The target is a bacterial MoaD/ThiS family protein.

Target sequence: MVTVKIIFRGELTRWAGRREVEAELPTGSTIQALGKKLALLCGDSFAKHALTKAGSFQPHVAVFADGVHIGRLNGTQTVLTDGKVELMLLPTYEGG

Starting minibinder sequence: MSRDEKITKGKEYKAEIKKQLRDHAKSGNIEILYDAFANLLKFVTVTEDHEDPELSRLYGESFGLGMLLQKTLDEAEARQNQ

Structure prediction before any mutation:
């Protein structure tokens, strides 16, 4: 199992109802698989604003794995192989 | 971190991101944009406390830079994946 600590920034904190959450996923899971787990953990408000219907992250949500933008890695197909990973979710716009 | 230190750091991160955007415009090197996103995260982090008017103003500026960075990255990634 890999432990993923998800830290929400900006309005995502409000939609998730908390500043952070921890999830456990099988070793080898992708960041894409995490989106579906977050929908279950954080509820409909978060899912509506941060995820697509398919459970992927919306384009405006920047995702950092241990401080590295996932575009520098393998995007949403980035594999979670360490025992503990810190993800940070930053919306790149505020509805205004 | 004190108010003055947050303001100083916020201004430094803003300036670094603006420089990185100019450098990317000259070189086309997408790695510069990823570095700029790391600075954006720091910029947001140091300024997101809204009790001070100057920090609140800097936090507002981070939205504009974030939107510009995201648009620039999307265009660069599209070009790279052709």
């Amino acid at each position: 199992m890999v432990t993923v600590k998800i830290i929400f920034r900006g309005e995502l904190t409000r939609w998730a109802g908390r500043r952070e959450v921890e999830a456990e996923l099988p070793t080898g899971s992708t960041i894409q698989a995490l989106g579906k787990k977050l929908a279950l953990l954080c509820g409909d408000s978060f899912a509506k604003h941060a995820l697509t219907k398919a459970g992927s992250f919306q384009p405006h949500v920047a995702v950092f794995a241990d401080g590295v933008h996932i575009g520098r890695l393998n995007g949403t197909q980035t594999v979670l192989t360490d025992g503990k990973v810190e993800l940070m979710l930053l919306p790149t716009y505020e509805g205004g | 971190m004190s108010r003055d230190e947050k303001i100083t750091k916020g201004k430094e991160y803003k300036a670094e991101i603006k420089k990185q955007l100019r450098d990317h415009a000259k070189s086309g090197n997408i790695e510069i944009l990823y570095d700029a996103f790391a600075n954006l995260l720091k910029f947001v982090t140091v300024t997101e406390d809204h009790e001070d008017p100057e920090l609140s103003r800097l936090y507002g500026e981070s939205f504009g830079l974030g939107m510009l960075l995201q648009k620039t990255l999307d265009e660069a990634e599209a070009r790279q994946n052709q």

All structures and binding changes here are a computational model's predictions, not measurements.

## Trial 1: Y34H/A38Y/L41E

Y34H/A38Y/L41E, all on binder helix 2, reduced predicted binding, so the starting design remained the incumbent. Y34 had rested against target H69, G71 and R72 and hydrogen-bonded to the G71 backbone; histidine lost both that bond and the H69 contact. Y38 leaned on target G67, which alanine had only grazed. E41 put a charge against target F64 and M88, where leucine had been. That hydrophobic patch probably suits glutamate poorly, though the mutations were not tested separately.

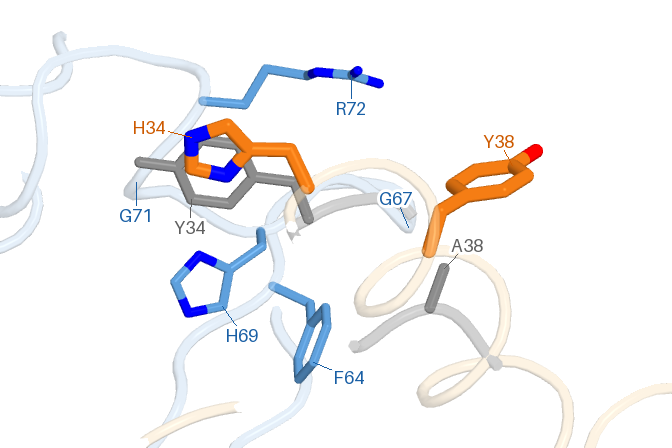
Y34H and A38Y near target F64, G67, H69, G71 and R72, with old side chains gray, new ones orange and target residues blue. Throughout, dashed lines are the polar contacts of just the one model drawn; the text counts only contacts that most of the models share.

## Trial 2: Y34G/E48P

Y34G/E48P was computed to be highly unfavorable. The model could not place this variant reliably, so only the old contacts offer clues. Glycine removed the ring that lay against target H69, G71 and R72, while proline removed the binder's salt bridge to target R9. Both substitutions also tend to destabilize helices.

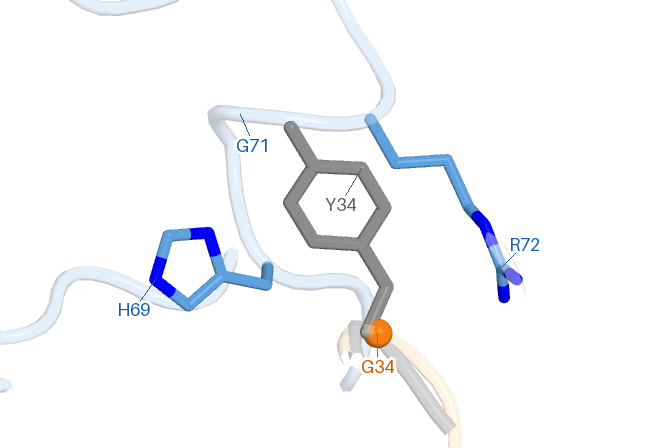
Y34G laid onto the earlier design's pose, beside target H69, G71 and R72.

## Trial 3: M67Y

With M67Y, on binder helix 3, predicted binding was essentially unchanged, and the incumbent stayed. Methionine had touched target Y93 and made a backbone-to-backbone hydrogen bond with T92. Tyrosine spread across T92, Y93 and E94 but lacked that bond, so gains and losses may have canceled.

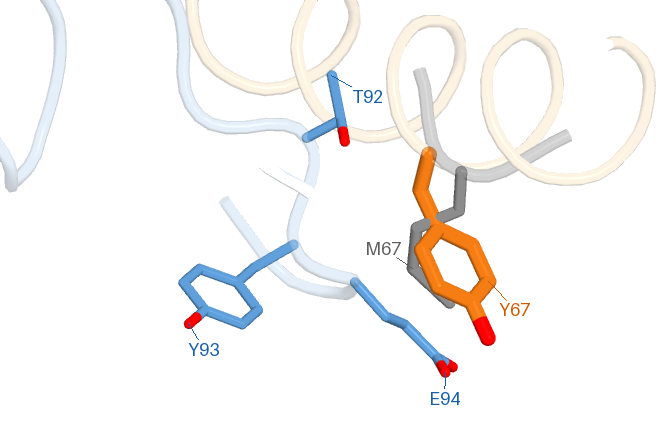
M67Y beside target T92, Y93 and E94.

## Trial 4: F37T/V44L

The predicted effect of F37T/V44L was negative. On helix 2, F37 had covered target A62, F64 and H69, and V44 had met L90. The new binding mode was uncertain. Small, polar threonine may have covered the aromatic patch poorly, or the longer leucine may have crowded L90.

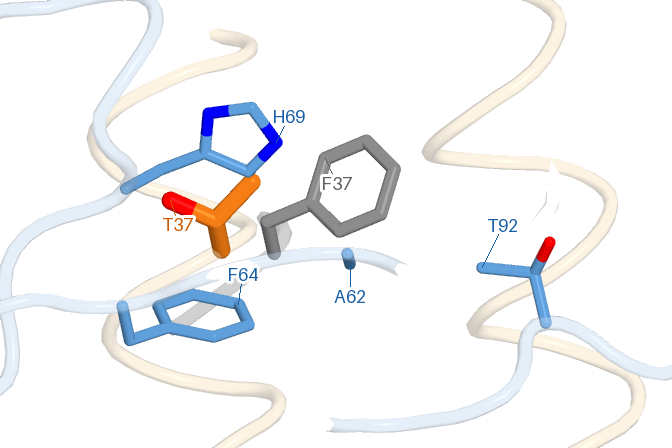
F37T near target A62, F64, H69 and T92.

## Trial 5: A38D

A38D was expected to be a weaker binder. The alanine had sat at the edge of target F64 and G67, and no dependable pose emerged for its replacement. Aspartate is costly to strip of water and is a poorer helix former, either of which could explain the result.

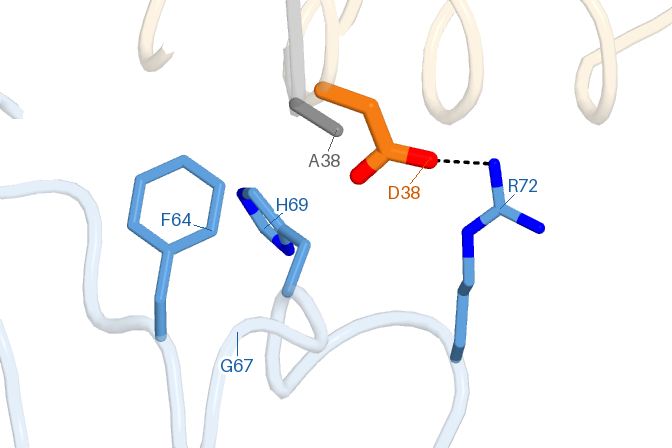
A38D near target F64, G67, H69 and R72.

## Trial 6: D35E/G66Q

D35E/G66Q was inferior by the score. Binder D35 had formed a salt bridge with target R72, and G66, on helix 3, had lain just within reach of target T92. Glutamate kept the charge but extended it, while glutamine added bulk where there had been no side chain. With the new pose unresolved, neither could be singled out.

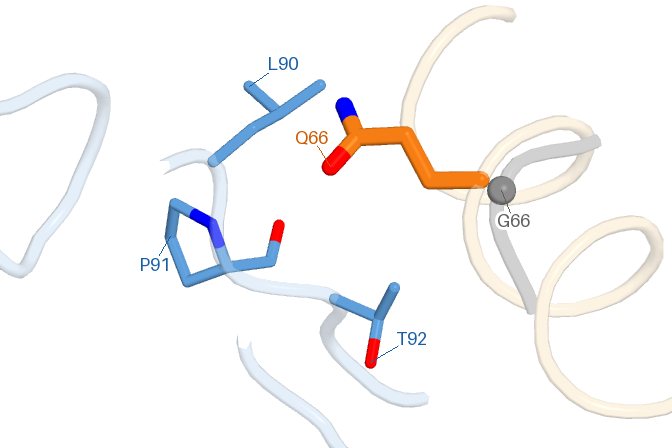
G66Q near target L90, P91 and T92.

## Trial 7: E31T/M67I/Q70Y

Predicted binding fell sharply with E31T/M67I/Q70Y. Binder E31 had held target R72 through a salt bridge and a backbone hydrogen bond, while M67 and Q70 had met the target's T92–Y93 loop. The variant had no reliable placement. Two β-branched residues in helices and a bulky ring at position 70 may have unsettled both regions together.

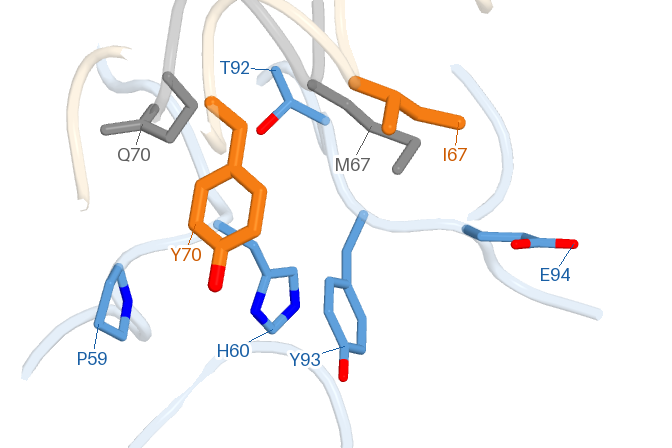
Q70Y and M67I near target P59, H60, T92, Y93 and E94.

## Trial 8: E31D/L40P/L41I

E31D/L40P/L41I was far inferior by the score. Binder L40 had rested on target L90, and L41 on F64 and M88. The model left the new arrangement in doubt. A proline in the middle of helix 2 is the likeliest culprit, although the shorter acid at 31 and the different branching at 41 could also have contributed.

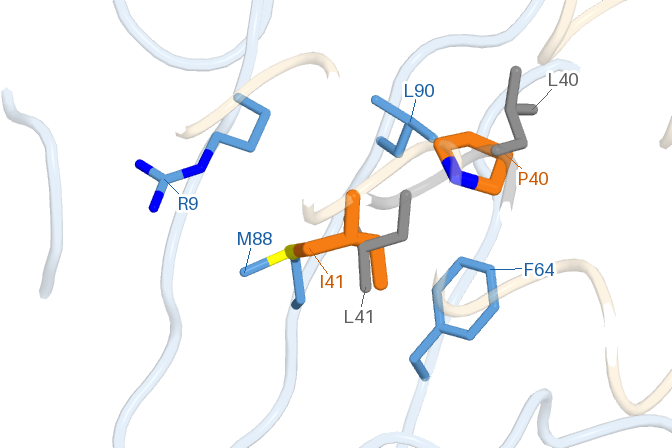
L41I and L40P near target R9, F64, M88 and L90.

## Trial 9: D35V

D35V was computed to be unfavorable. Valine could not replace the aspartate's salt bridge with target R72, and the variant's position on the target was uncertain. As a lone mutation, it suggested that this charge pair mattered.

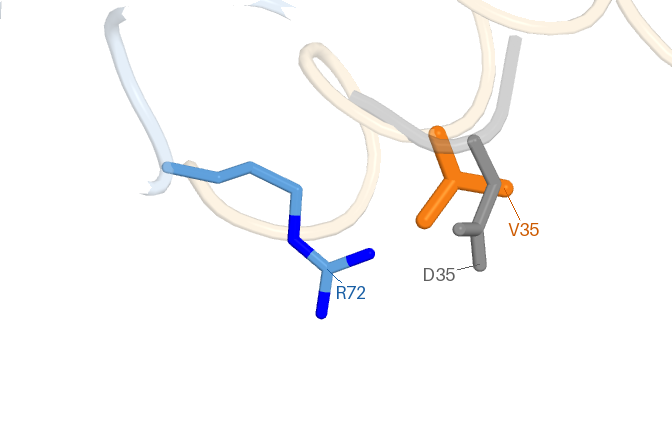
D35V beside target R72.

## Trial 10: D35I

D35I reduced predicted binding. Isoleucine only brushed target R72, and the salt bridge was gone. So were the hydrogen bonds from the binder's E31 backbone to R72 and from its Y34 to target G71. Together with valine, this suggested that a branched hydrophobic group was a poor substitute for aspartate here.

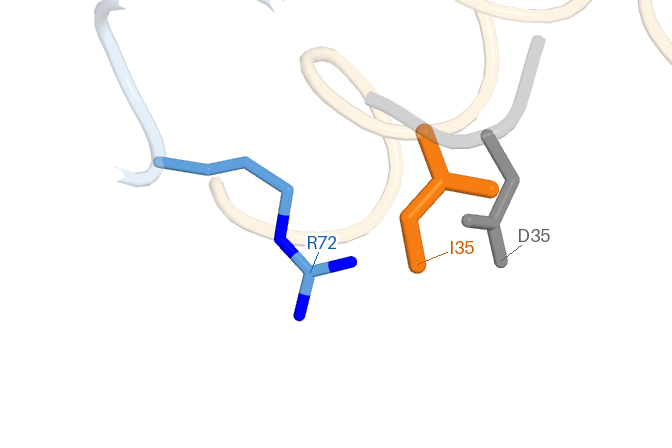
D35I beside target R72.

## Trial 11: F63H/D74N

F63H/D74N, both on helix 3, improved predicted binding and became the incumbent. F63 had lain against target E94, whereas histidine made no lasting contact. N74 came lightly against target P59, which aspartate had not steadily reached, and binder Y34 lost its hydrogen bond to target G71. These contacts do not explain the gain. Removing a hydrophobic ring from beside an acid, or shedding a negative charge, may have helped.

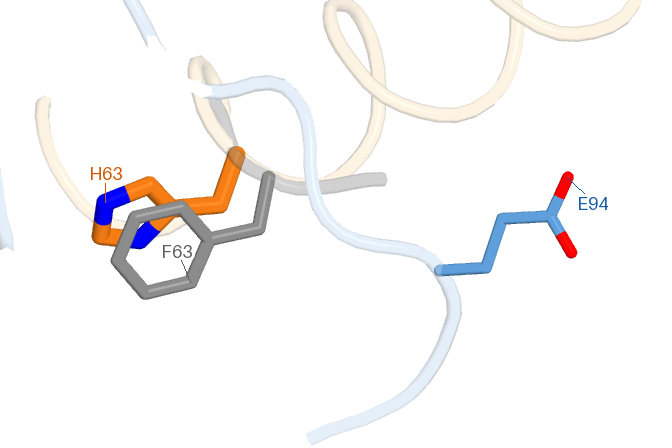
F63H near target E94.

## Trial 12: F37L

The predicted effect of F37L was positive, and it was added to the incumbent. Leucine kept phenylalanine's contacts with target F64 and H69 but not the one with A62. Binder E31 also traded its backbone hydrogen bond to target R72 for packing against it. A smaller side chain that was still hydrophobic may have let helix 2 settle more comfortably.

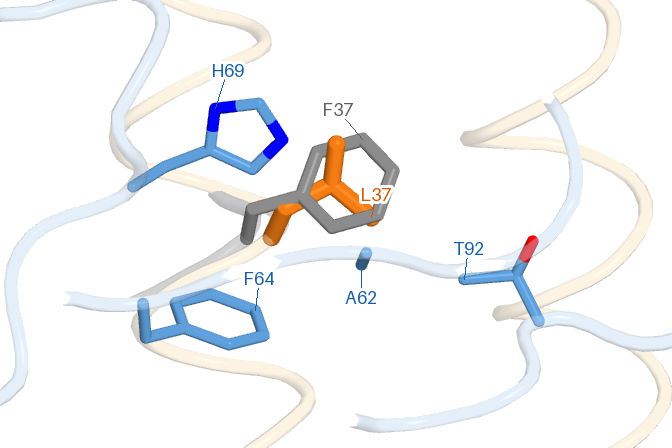
F37L near target A62, F64, H69 and T92.

## Trial 13: E48Y/G66T

E48Y/G66T was expected to be a much weaker binder. Tyrosine gave up the salt bridge to target R9, and threonine put a branched side chain close to target T92. No trustworthy pose was found. Each position had now been changed in two unfavorable variants, though never alone.

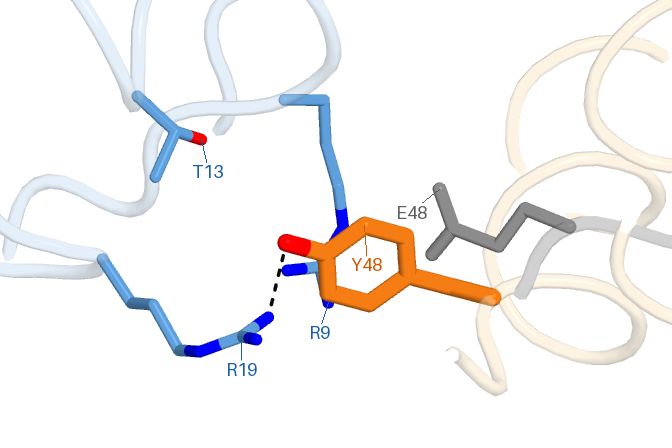
E48Y near target R9, T13 and R19.

## Trial 14: K71E

K71E, on binder helix 3, was inferior by the score. Neither lysine nor glutamate kept in touch with the target, and binder L41 actually gained a contact with target L90. The contacts leave the decline unexplained; the charge reversal may have acted at longer range or within the binder.

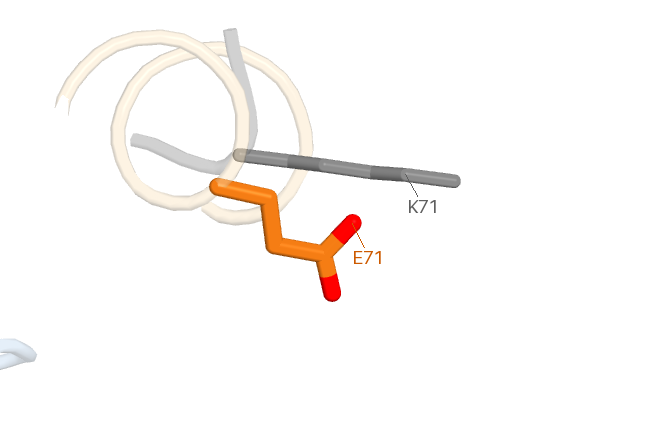
K71E, with no target residue close enough to be drawn.

## Trial 15: T8I/E31L/M67Y

T8I/E31L/M67Y was computed to be favorable and became the incumbent. Position 8, on helix 1, stayed clear of the target. L31 gave up glutamate's salt bridge but still lay against target R72, plausibly along its hydrocarbon stem. Y67 kept the contact with target Y93 and restored the backbone hydrogen bond to T92, which the previous incumbent had lacked. M67Y alone had been neutral in the starting design, so the gain could not be assigned to it.

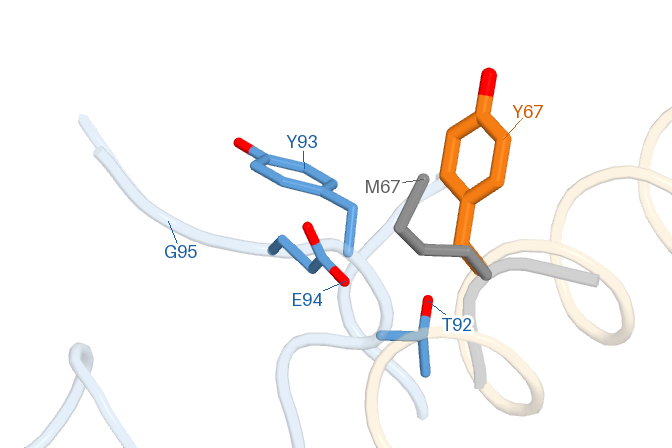
M67Y near target T92, Y93, E94 and G95.

## Trial 16: L37S/L40F

L37S/L40F greatly reduced predicted binding, leaving the incumbent in place. Binder L37 had covered target F64 and H69, and L40 had met L90. The variant could not be positioned with confidence. Serine, like threonine earlier, may have been too small and polar for position 37, while phenylalanine may have been too large for position 40.

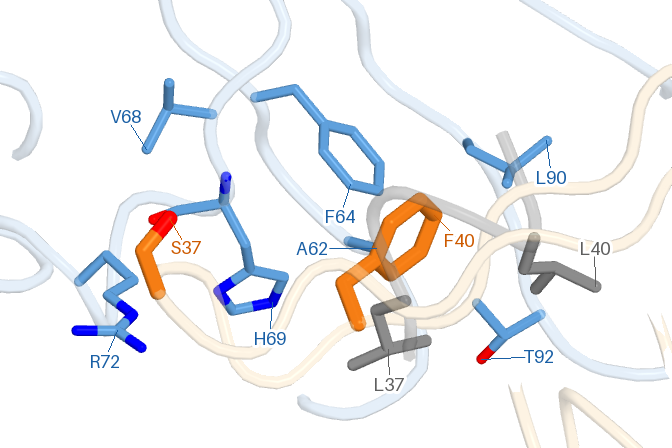
L37S and L40F laid onto the earlier design's pose, near target A62, F64, V68, H69, R72, L90 and T92.

## What the predictions favor

The best design came from trial 15 and carried T8I/E31L/F37L/F63H/M67Y/D74N. It was far superior to the start by the score, and its interface was predicted with confidence.

Final sequence: MSRDEKIIKGKEYKAEIKKQLRDHAKSGNILILYDALANLLKFVTVTEDHEDPELSRLYGESHGLGYLLQKTLNEAEARQNQ

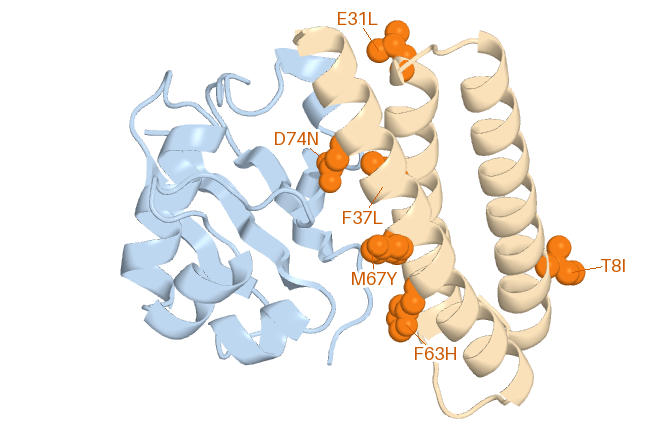
The final complex, with the target pale blue, the binder pale orange and side chains that differ from the start as orange spheres.

The predictions favor a binder whose helix 2 presents a hydrophobic center with an acid on either side. Leucines at 37, 40 and 41 covered target F64, H69, M88 and L90, with leucine preferred over phenylalanine at 37. On one side, binder D35 paired with target R72, flanked by L31 and by the Y34 ring, which also reached target H69 and G71. On the other, binder E48 and T45 held target R9 through a salt bridge and a hydrogen bond.

Helix 3 supplied the rest. Binder Y67 lay against target Y93 and bonded backbone to backbone with T92, though methionine had served about as well in the starting design. Binder Q70 touched target P59 and T92 and hydrogen-bonded to the P59 backbone.

Single mutations argue against aspartate at binder position 38, valine or isoleucine at 35, and glutamate at 71. Less directly, the combined mutations argue against proline or glycine in helix 2, small polar residues at 37, a charge at 41, added bulk at 66 and losing the acid at 48.